Target, a Bacillus helix-turn-helix domain-containing protein (possibly one domain of it): MSKRDEASLLQWISTIKRDHTIFIPTIHEECGLQTIGTPLDLYEYTKVDGFKPDYIHLYMVISKMYNEKYGCSVGKLDEIADKSGKSLRSIQRDIIVLEKVGLIHYTKSVDNKNYYICITPKSADQVRTMKDILI

Starting design, an 82-residue minibinder: MEYLFVFTKSFKTKDGKIYYESHLGMKKKNKKPEKVSVFVFMKDGKPELDEDLKLSDDKNLQKFLIAAIKFAVSEHIRKKKQ

A model of the two together, with the target as the first chain:
Amino acid sequence: MSKRDEASLLQWISTIKRDHTIFIPTIHEECGLQTIGTPLDLYEYTKVDGFKPDYIHLYMVISKMYNEKYGCSVGKLDEIADKSGKSLRSIQRDIIVLEKVGLIHYTKSVDNKNYYICITPKSADQVRTMKDILI
Amino acid sequence: MEYLFVFTKSFKTKDGKIYYESHLGMKKKNKKPEKVSVFVFMKDGKPELDEDLKLSDDKNLQKFLIAAIKFAVSEHIRKKKQ
Repeated sequence: MSKRDEASLLQWISTIKRDHTIFIPTIHEECGLQTIGTPLDLYEYTKVDGFKPDYIHLYMVISKMYNEKYGCSVGKLDEIADKSGKSLRSIQRDIIVLEKVGLIHYTKSVDNKNYYICITPKSADQVRTMKDILI
Repeated sequence: MEYLFVFTKSFKTKDGKIYYESHLGMKKKNKKPEKVSVFVFMKDGKPELDEDLKLSDDKNLQKFLIAAIKFAVSEHIRKKKQ
């Protein structure tokens, strides 16, 4: 990655983190078992017309790809598609939906990688204002 | 932030198929944890639930729970490969 590209990426990350609360999944342990919790506020997004369960799954897949070195999620689209069990074309469409509802922000870099920031789900009241955003 | 937690165990049937049992729990004030066992099997490399499985009469909650279970099972499988 060029020095200019790195600086642009860091500025983008800083801007998003200033304006939004980001979601970084953590491992939760109970009775010797480990899991990553799914935010309950994602349930409210199922009430948005046209919102599919696949979008919740994709959000969680992307959030798990968080890389502390970058301070955001990073990965190739084919890696995301593999982890999601969906075609590359389907993932590209689903990512657009996640951006439309404000659950992610993403950008491309010259290194053939995509960079993502997962946003903490909005409250039920805020999600209700988006009922028709996808149709 | 409140979460749905999905804990997963694996087991093998006598015919050699691998199944996953997922236990759901919520940390939400004034709500008792609900324990529901859901069996998940792999088809063509993807986790699948029984097509007749009904977790809730609320269609939106059903969608949410299925997505969370599939993610948790996928992560359980990935963690075992490490």

The site combines a strand and a helical surface. The binder's first strand runs along the target strand from Leu33 to Pro39, making backbone hydrogen bonds, while its helix lies against target helices bearing Leu40, Tyr43, Ile56 and Met60. All structures and binding changes here come from a computational model, not from measurement. Each variant is built from and compared with the incumbent, the best design so far.

## Variant 1

Leu4Gln + Asn60Met is predicted to destabilize the complex severely and is discarded. In the incumbent, binder Leu4 forms a backbone hydrogen bond with target Thr38, and Asn60 rests on target Tyr43 and Thr46. Glutamine could make the same backbone bond, so lost hydrophobic packing is a possible cause, but the variant cannot be placed reliably enough to tell.

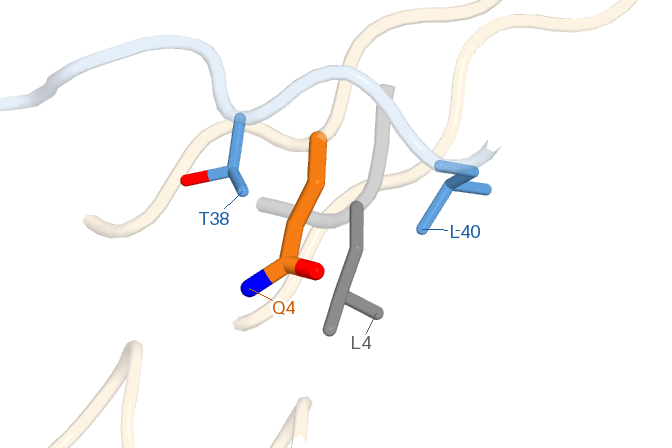
Leu4Gln near target Thr38 and Leu40, with the old side chain gray, the new one orange and target residues blue. Only one of the repeated predictions is pictured each time, with dashes for its possible hydrogen bonds; some don't hold up in repeat predictions, and the text doesn't count them.

## Variant 2

With Val6Leu + Asp58Phe, the modelled interaction gets much weaker, and neither replacement is kept. Binder Val6 bonds through its backbone to target Thr35, and Asp58 hydrogen-bonds to target Tyr43. Phenylalanine cannot reproduce that side-chain bond, and leucine favors strands less than valine does. Either might matter, as the new binding mode is uncertain.

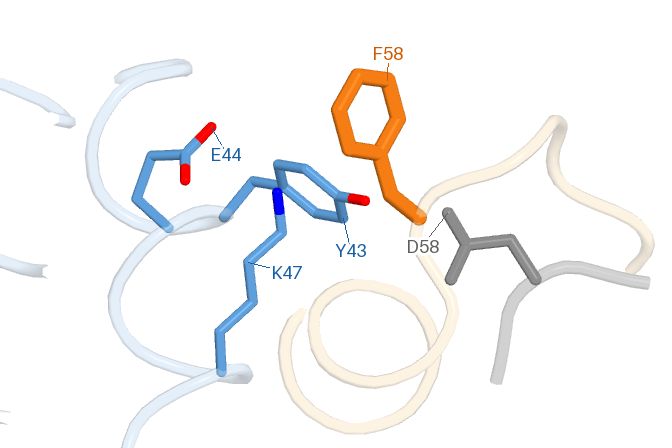
Asp58Phe, laid onto the earlier pose, near target Tyr43, Glu44 and Lys47.

## Variant 3

Phe64Val + Phe71Gln + Lys79His is computed to be highly unfavorable and is dropped. Binder Phe64 covers target Thr38, Leu40, Leu42 and Tyr43, Phe71 covers target Ile36, Met60 and Val61, and Lys79 only grazes target Gln34. Removing both rings probably leaves this largely hydrophobic surface poorly filled, though no dependable arrangement emerges to confirm it.

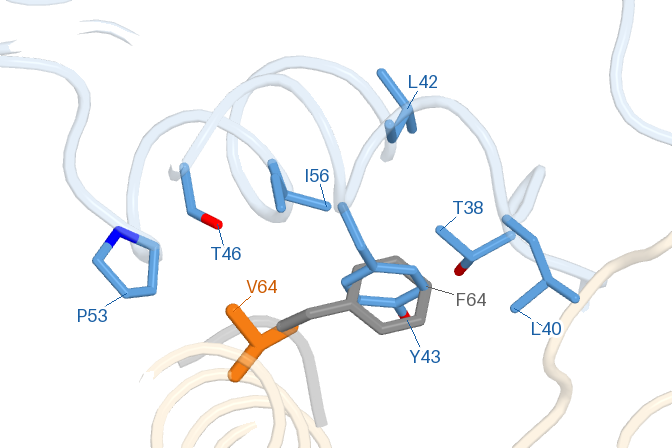
Phe64Val among target Thr38, Leu40, Leu42, Tyr43 and Ile56.

## Variant 4

Glu2Val + Phe5His is expected to reduce affinity, so the incumbent stands. Binder Glu2 meets target Leu40 through packing and a backbone bond, while Phe5 lies over target His28, Thr35 and Gly37. The variant's placement is doubtful, leaving the cause unresolved.

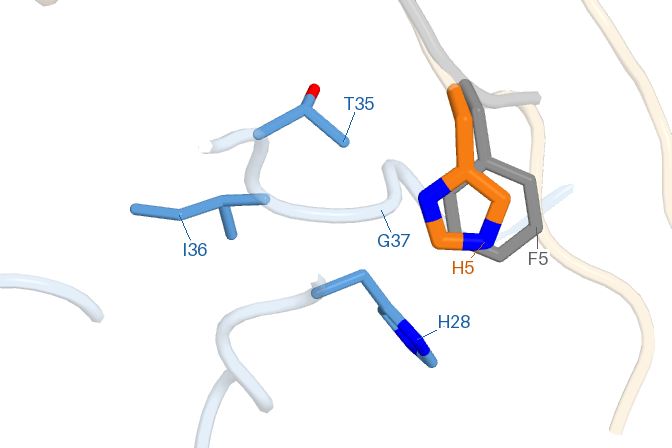
Phe5His beside target His28, Thr35 and Gly37.

## Variant 5

Asn60Tyr + Ser74Glu is predicted to stabilize the complex and becomes the incumbent. Binder Tyr60 keeps asparagine's contacts with target Tyr43 and Thr46, reaches Lys47 and adds a backbone bond to Thr46. Binder Glu74 hydrogen-bonds to target His57, which serine scarcely reached. Both longer side chains plausibly help, although their contributions cannot be separated.

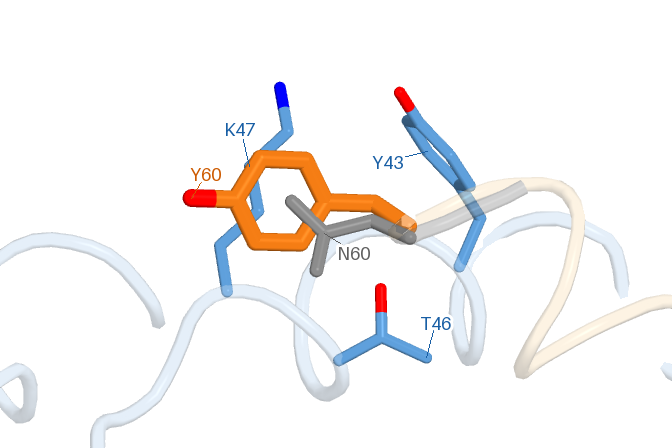
Asn60Tyr with target Tyr43, Thr46 and Lys47.

## Variant 6

Lys70Gln + Phe71Ser is expected to reduce affinity sharply and is rejected. Binder Lys70 leans on target His57 in the incumbent. Serine is too small and polar to replace Phe71 over target Ile36, Met60 and Val61, a likely explanation, although the variant has no trustworthy docking geometry.

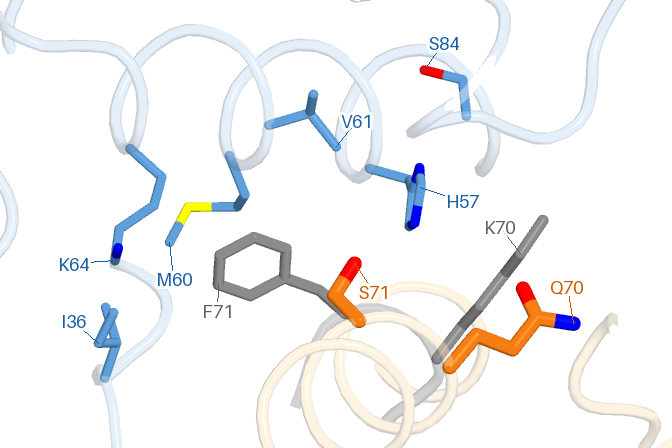
Phe71Ser and Lys70Gln, laid onto the earlier pose, near target Ile36, His57, Met60 and Val61.

## Variant 7

The modelled interaction gets stronger with Tyr3Met + Ala67Val, and both are carried forward. Binder Met3 covers target Gly37, Thr38 and Pro39 as tyrosine did. Binder Val67 adds target His57 to alanine's contacts with Pro53 and Ile56, and binder Phe64 now reaches Ile56 too. Fuller packing may outweigh the hydrogen bonds lost to target Tyr43 and Thr46.

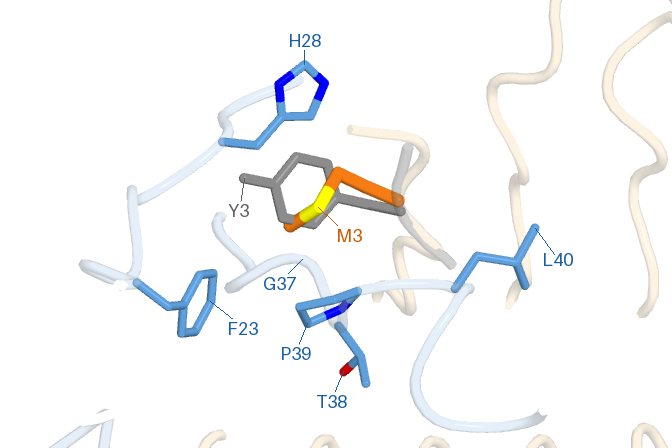
Tyr3Met beside target Gly37, Thr38 and Pro39.

## Variant 8

Met1Phe + Glu2Tyr + Phe64Trp is predicted to destabilize the complex greatly and is set aside. In the incumbent, binder Met1 touches target Phe23, Pro39 and Thr120, Glu2 meets target Leu40, and Phe64 sits between target Leu40, Tyr43 and Ile56. The bulkier aromatics may crowd these sites, but no credible pose is available to show it.

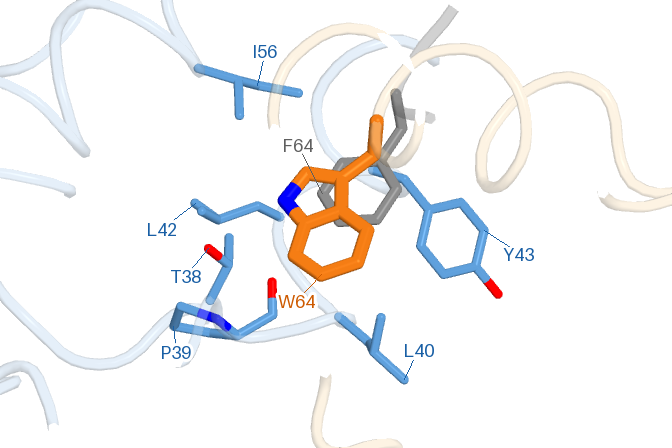
Phe64Trp among target Leu40, Leu42, Tyr43 and Ile56.

## Variant 9

Met3Gln + Ala72Ser is computed to be favorable and takes over as incumbent. Binder Gln3 keeps target Gly37 and Thr38 but loses Pro39, and position 72 has no persistent target contact before or after. The gain may be indirect: binder Lys35 forms a salt bridge with target Glu30, and binder Phe64 reaches target Met60.

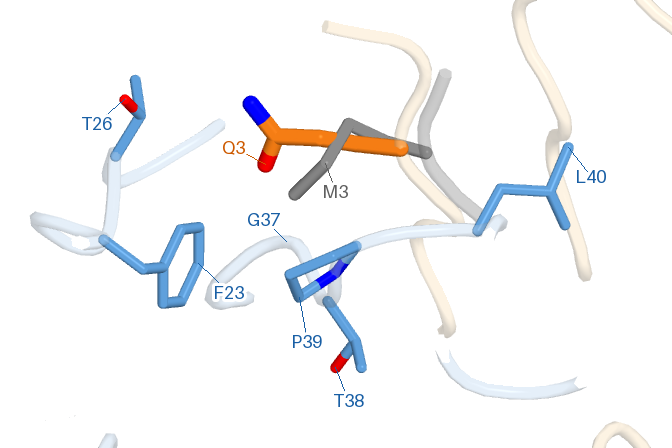
Met3Gln near target Gly37, Thr38 and Pro39.

## Variant 10

Phe5Asp leaves predicted affinity essentially unchanged and is not adopted. Binder Asp5 loses the ring's contact with target Gly37, still touches His28 and Thr35, and hydrogen-bonds to His28. The polar bond may offset the lost packing, suggesting that this position does not require an aromatic residue.

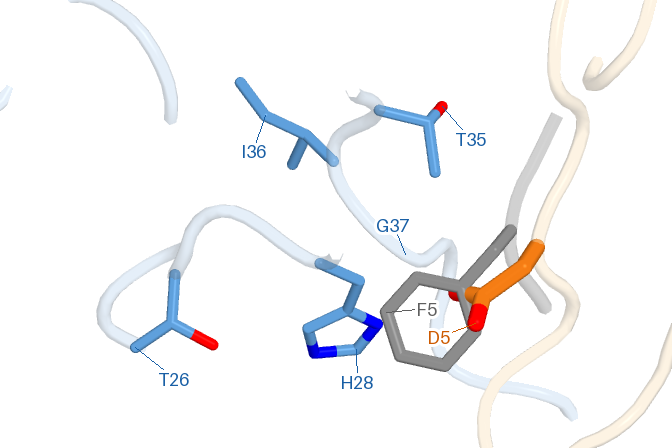
Phe5Asp with target His28, Thr35 and Gly37.

## Variant 11

The reversion Gln3Met is expected to enhance affinity and is retained. Binder Met3 adds target Phe23 to the contacts with Gly37 and Thr38, a natural pairing of a flexible nonpolar chain with a ring. Binder Val6 also exchanges its bond to target Thr35 for a backbone pairing with Ile36. Since methionine outperforms glutamine here, the gain in variant 9 probably came from Ser72.

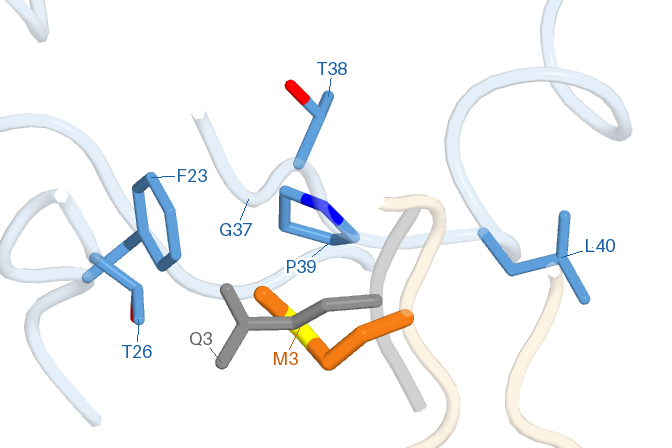
Gln3Met beside target Phe23, Gly37 and Thr38.

## Variant 12

His76Trp is computed to be strongly unfavorable, and histidine stays. Neither side chain makes lasting contact with the target. Binder Val6 loses its pairing with target Ile36, and Lys9 leaves target Leu33, but other contacts return, so these shifts do not explain so large a loss.

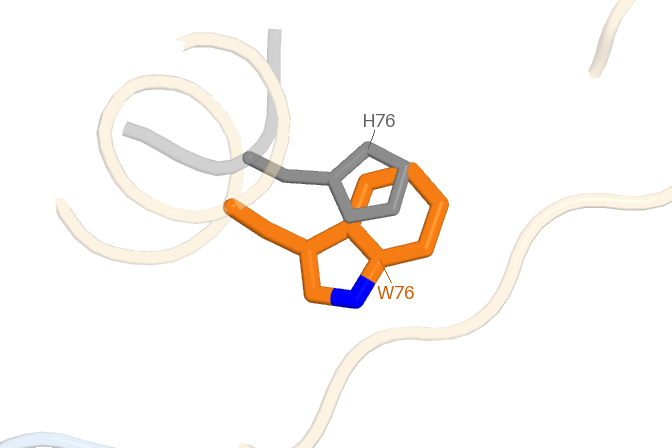
His76Trp, with no target residue close enough to be drawn.

## Variant 13

Under Phe5Val + Phe64Pro the modelled interaction gets far weaker, and the pair is discarded. Binder Phe5 lies on target Thr26, Thr35 and Gly37, while Phe64 spans the patch from target Leu40 to Met60. Proline removes that ring and tends to break helices, making it the likelier cause, although the variant's pose is unreliable.

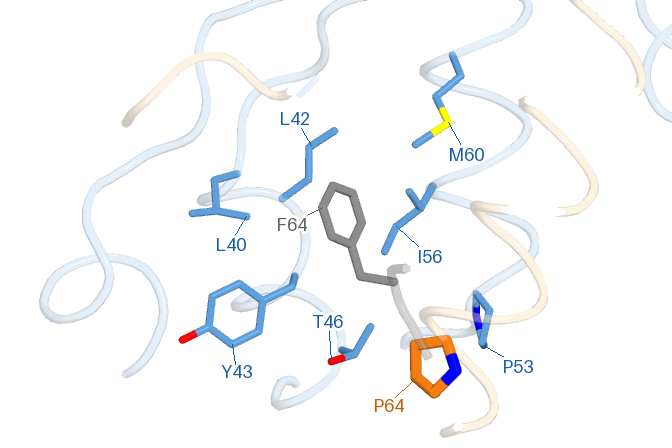
Phe64Pro, laid onto the earlier pose, near target Leu40, Tyr43, Ile56 and Met60.

## Variant 14

Glu2Asn + Phe7Lys + Met26Leu is predicted to stabilize the complex, giving a new incumbent. Binder Glu2 sat near the like-charged target Asp41; Asn2 hydrogen-bonds to it instead and keeps the backbone bond to Leu40. Binder Lys7 touches target Leu33 and Thr35 as phenylalanine did, while Leu26 largely withdraws from target Leu40. Relief of repulsion is a plausible explanation, though not tested alone.

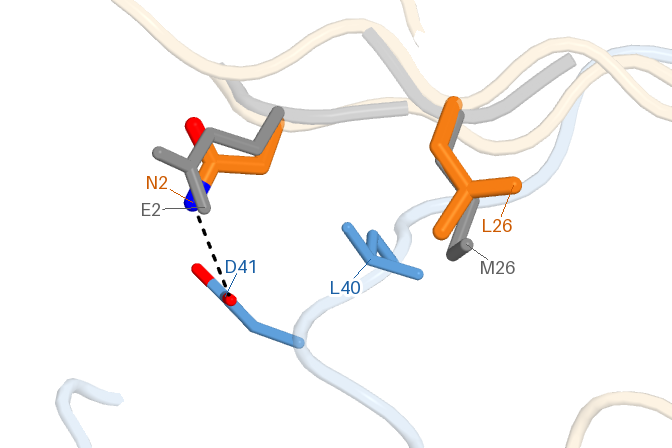
Glu2Asn and Met26Leu near target Leu40 and Asp41.

## Variant 15

Lys9Glu + His76Trp is computed to be about neutral and is not kept. Binder position 9 rests on target Leu33 with either charge, and position 76 only brushes it. Why tryptophan is tolerated here, unlike in variant 12, is not evident from the contacts.

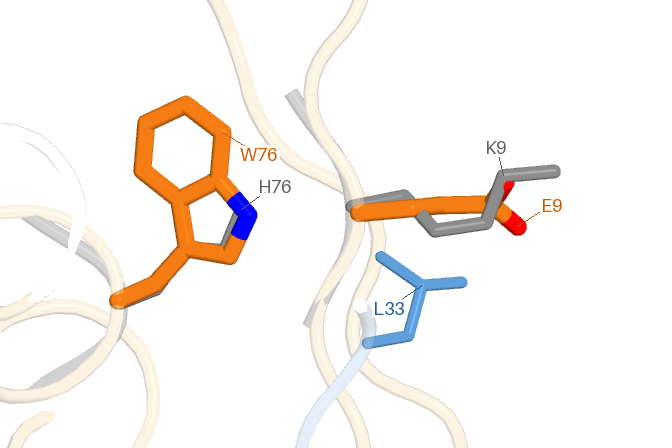
Lys9Glu and His76Trp near target Leu33.

## Variant 16

Leu61Val makes little difference to the modelled interaction, so leucine remains. Both binder side chains lie against target Tyr43, and the smaller one apparently suffices.

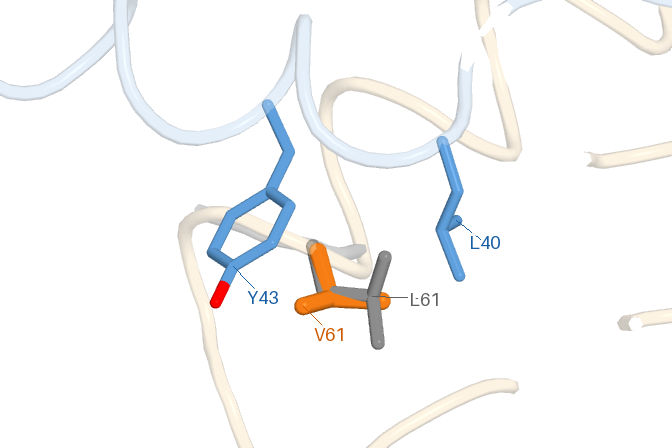
Leu61Val beside target Leu40 and Tyr43.

## Variant 17

Leu4Val + Phe71Lys + Lys79Arg is expected to reduce affinity substantially and is rejected. The binder shifts, though Val4 keeps the backbone bond to target Thr38 and gains contact with Leu40. Binder Lys71 retains only target His57, abandoning Ile36, Met60, Val61 and Lys64, and Arg79 loses lysine's salt bridge with target Glu29. A charged side chain probably suits the hydrophobic patch poorly, but the replacements share responsibility.

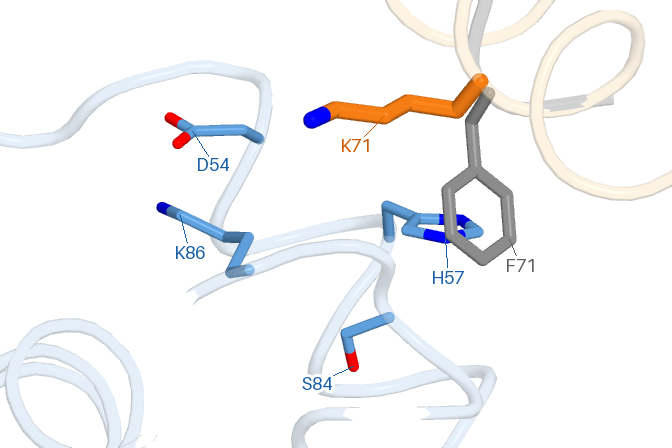
Phe71Lys, with the old binder laid onto the new pose, near target Asp54, His57, Ser84 and Lys86.

## What the predictions favor

Variant 14 is the best design overall, with a confidently modelled interface and much higher predicted affinity than the start. It carries Glu2Asn + Tyr3Met + Phe7Lys + Met26Leu + Asn60Tyr + Ala67Val + Ala72Ser + Ser74Glu.

Final sequence: MNMLFVKTKSFKTKDGKIYYESHLGLKKKNKKPEKVSVFVFMKDGKPELDEDLKLSDDKYLQKFLIVAIKFSVEEHIRKKKQ

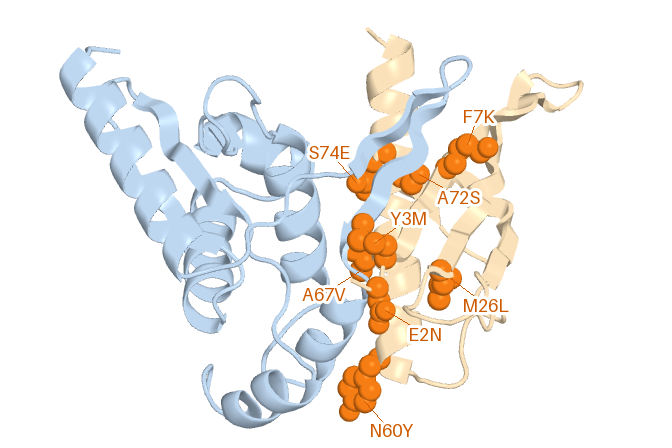
The final complex, with the target pale blue, the binder pale orange and side chains that differ from the start as orange spheres.

The predictions favor a binder strand paired through positions 2, 4 and 6 with the backbone of target Leu40, Thr38 and Ile36. Methionine suits position 3 near target Phe23, and a neutral hydrogen-bonding residue appears to suit position 2 beside target Asp41.

On the binder helix, they favor Phe64 and Phe71 over the target's hydrophobic surface, with Val67 against target Pro53, Ile56 and His57. At the margins, the best design places Tyr60 on target Tyr43, Glu74 at target His57 and Lys79 at target Glu29, while Ser72 seems to help indirectly. Binder positions 5, 7, 9 and 61 appear more permissive.

The main thing to avoid is replacing Phe64 or Phe71: every variant that does so is predicted to bind far more weakly, though each also carries other replacements. Negative charge beside target Asp41 and tryptophan at binder position 76 also warrant caution.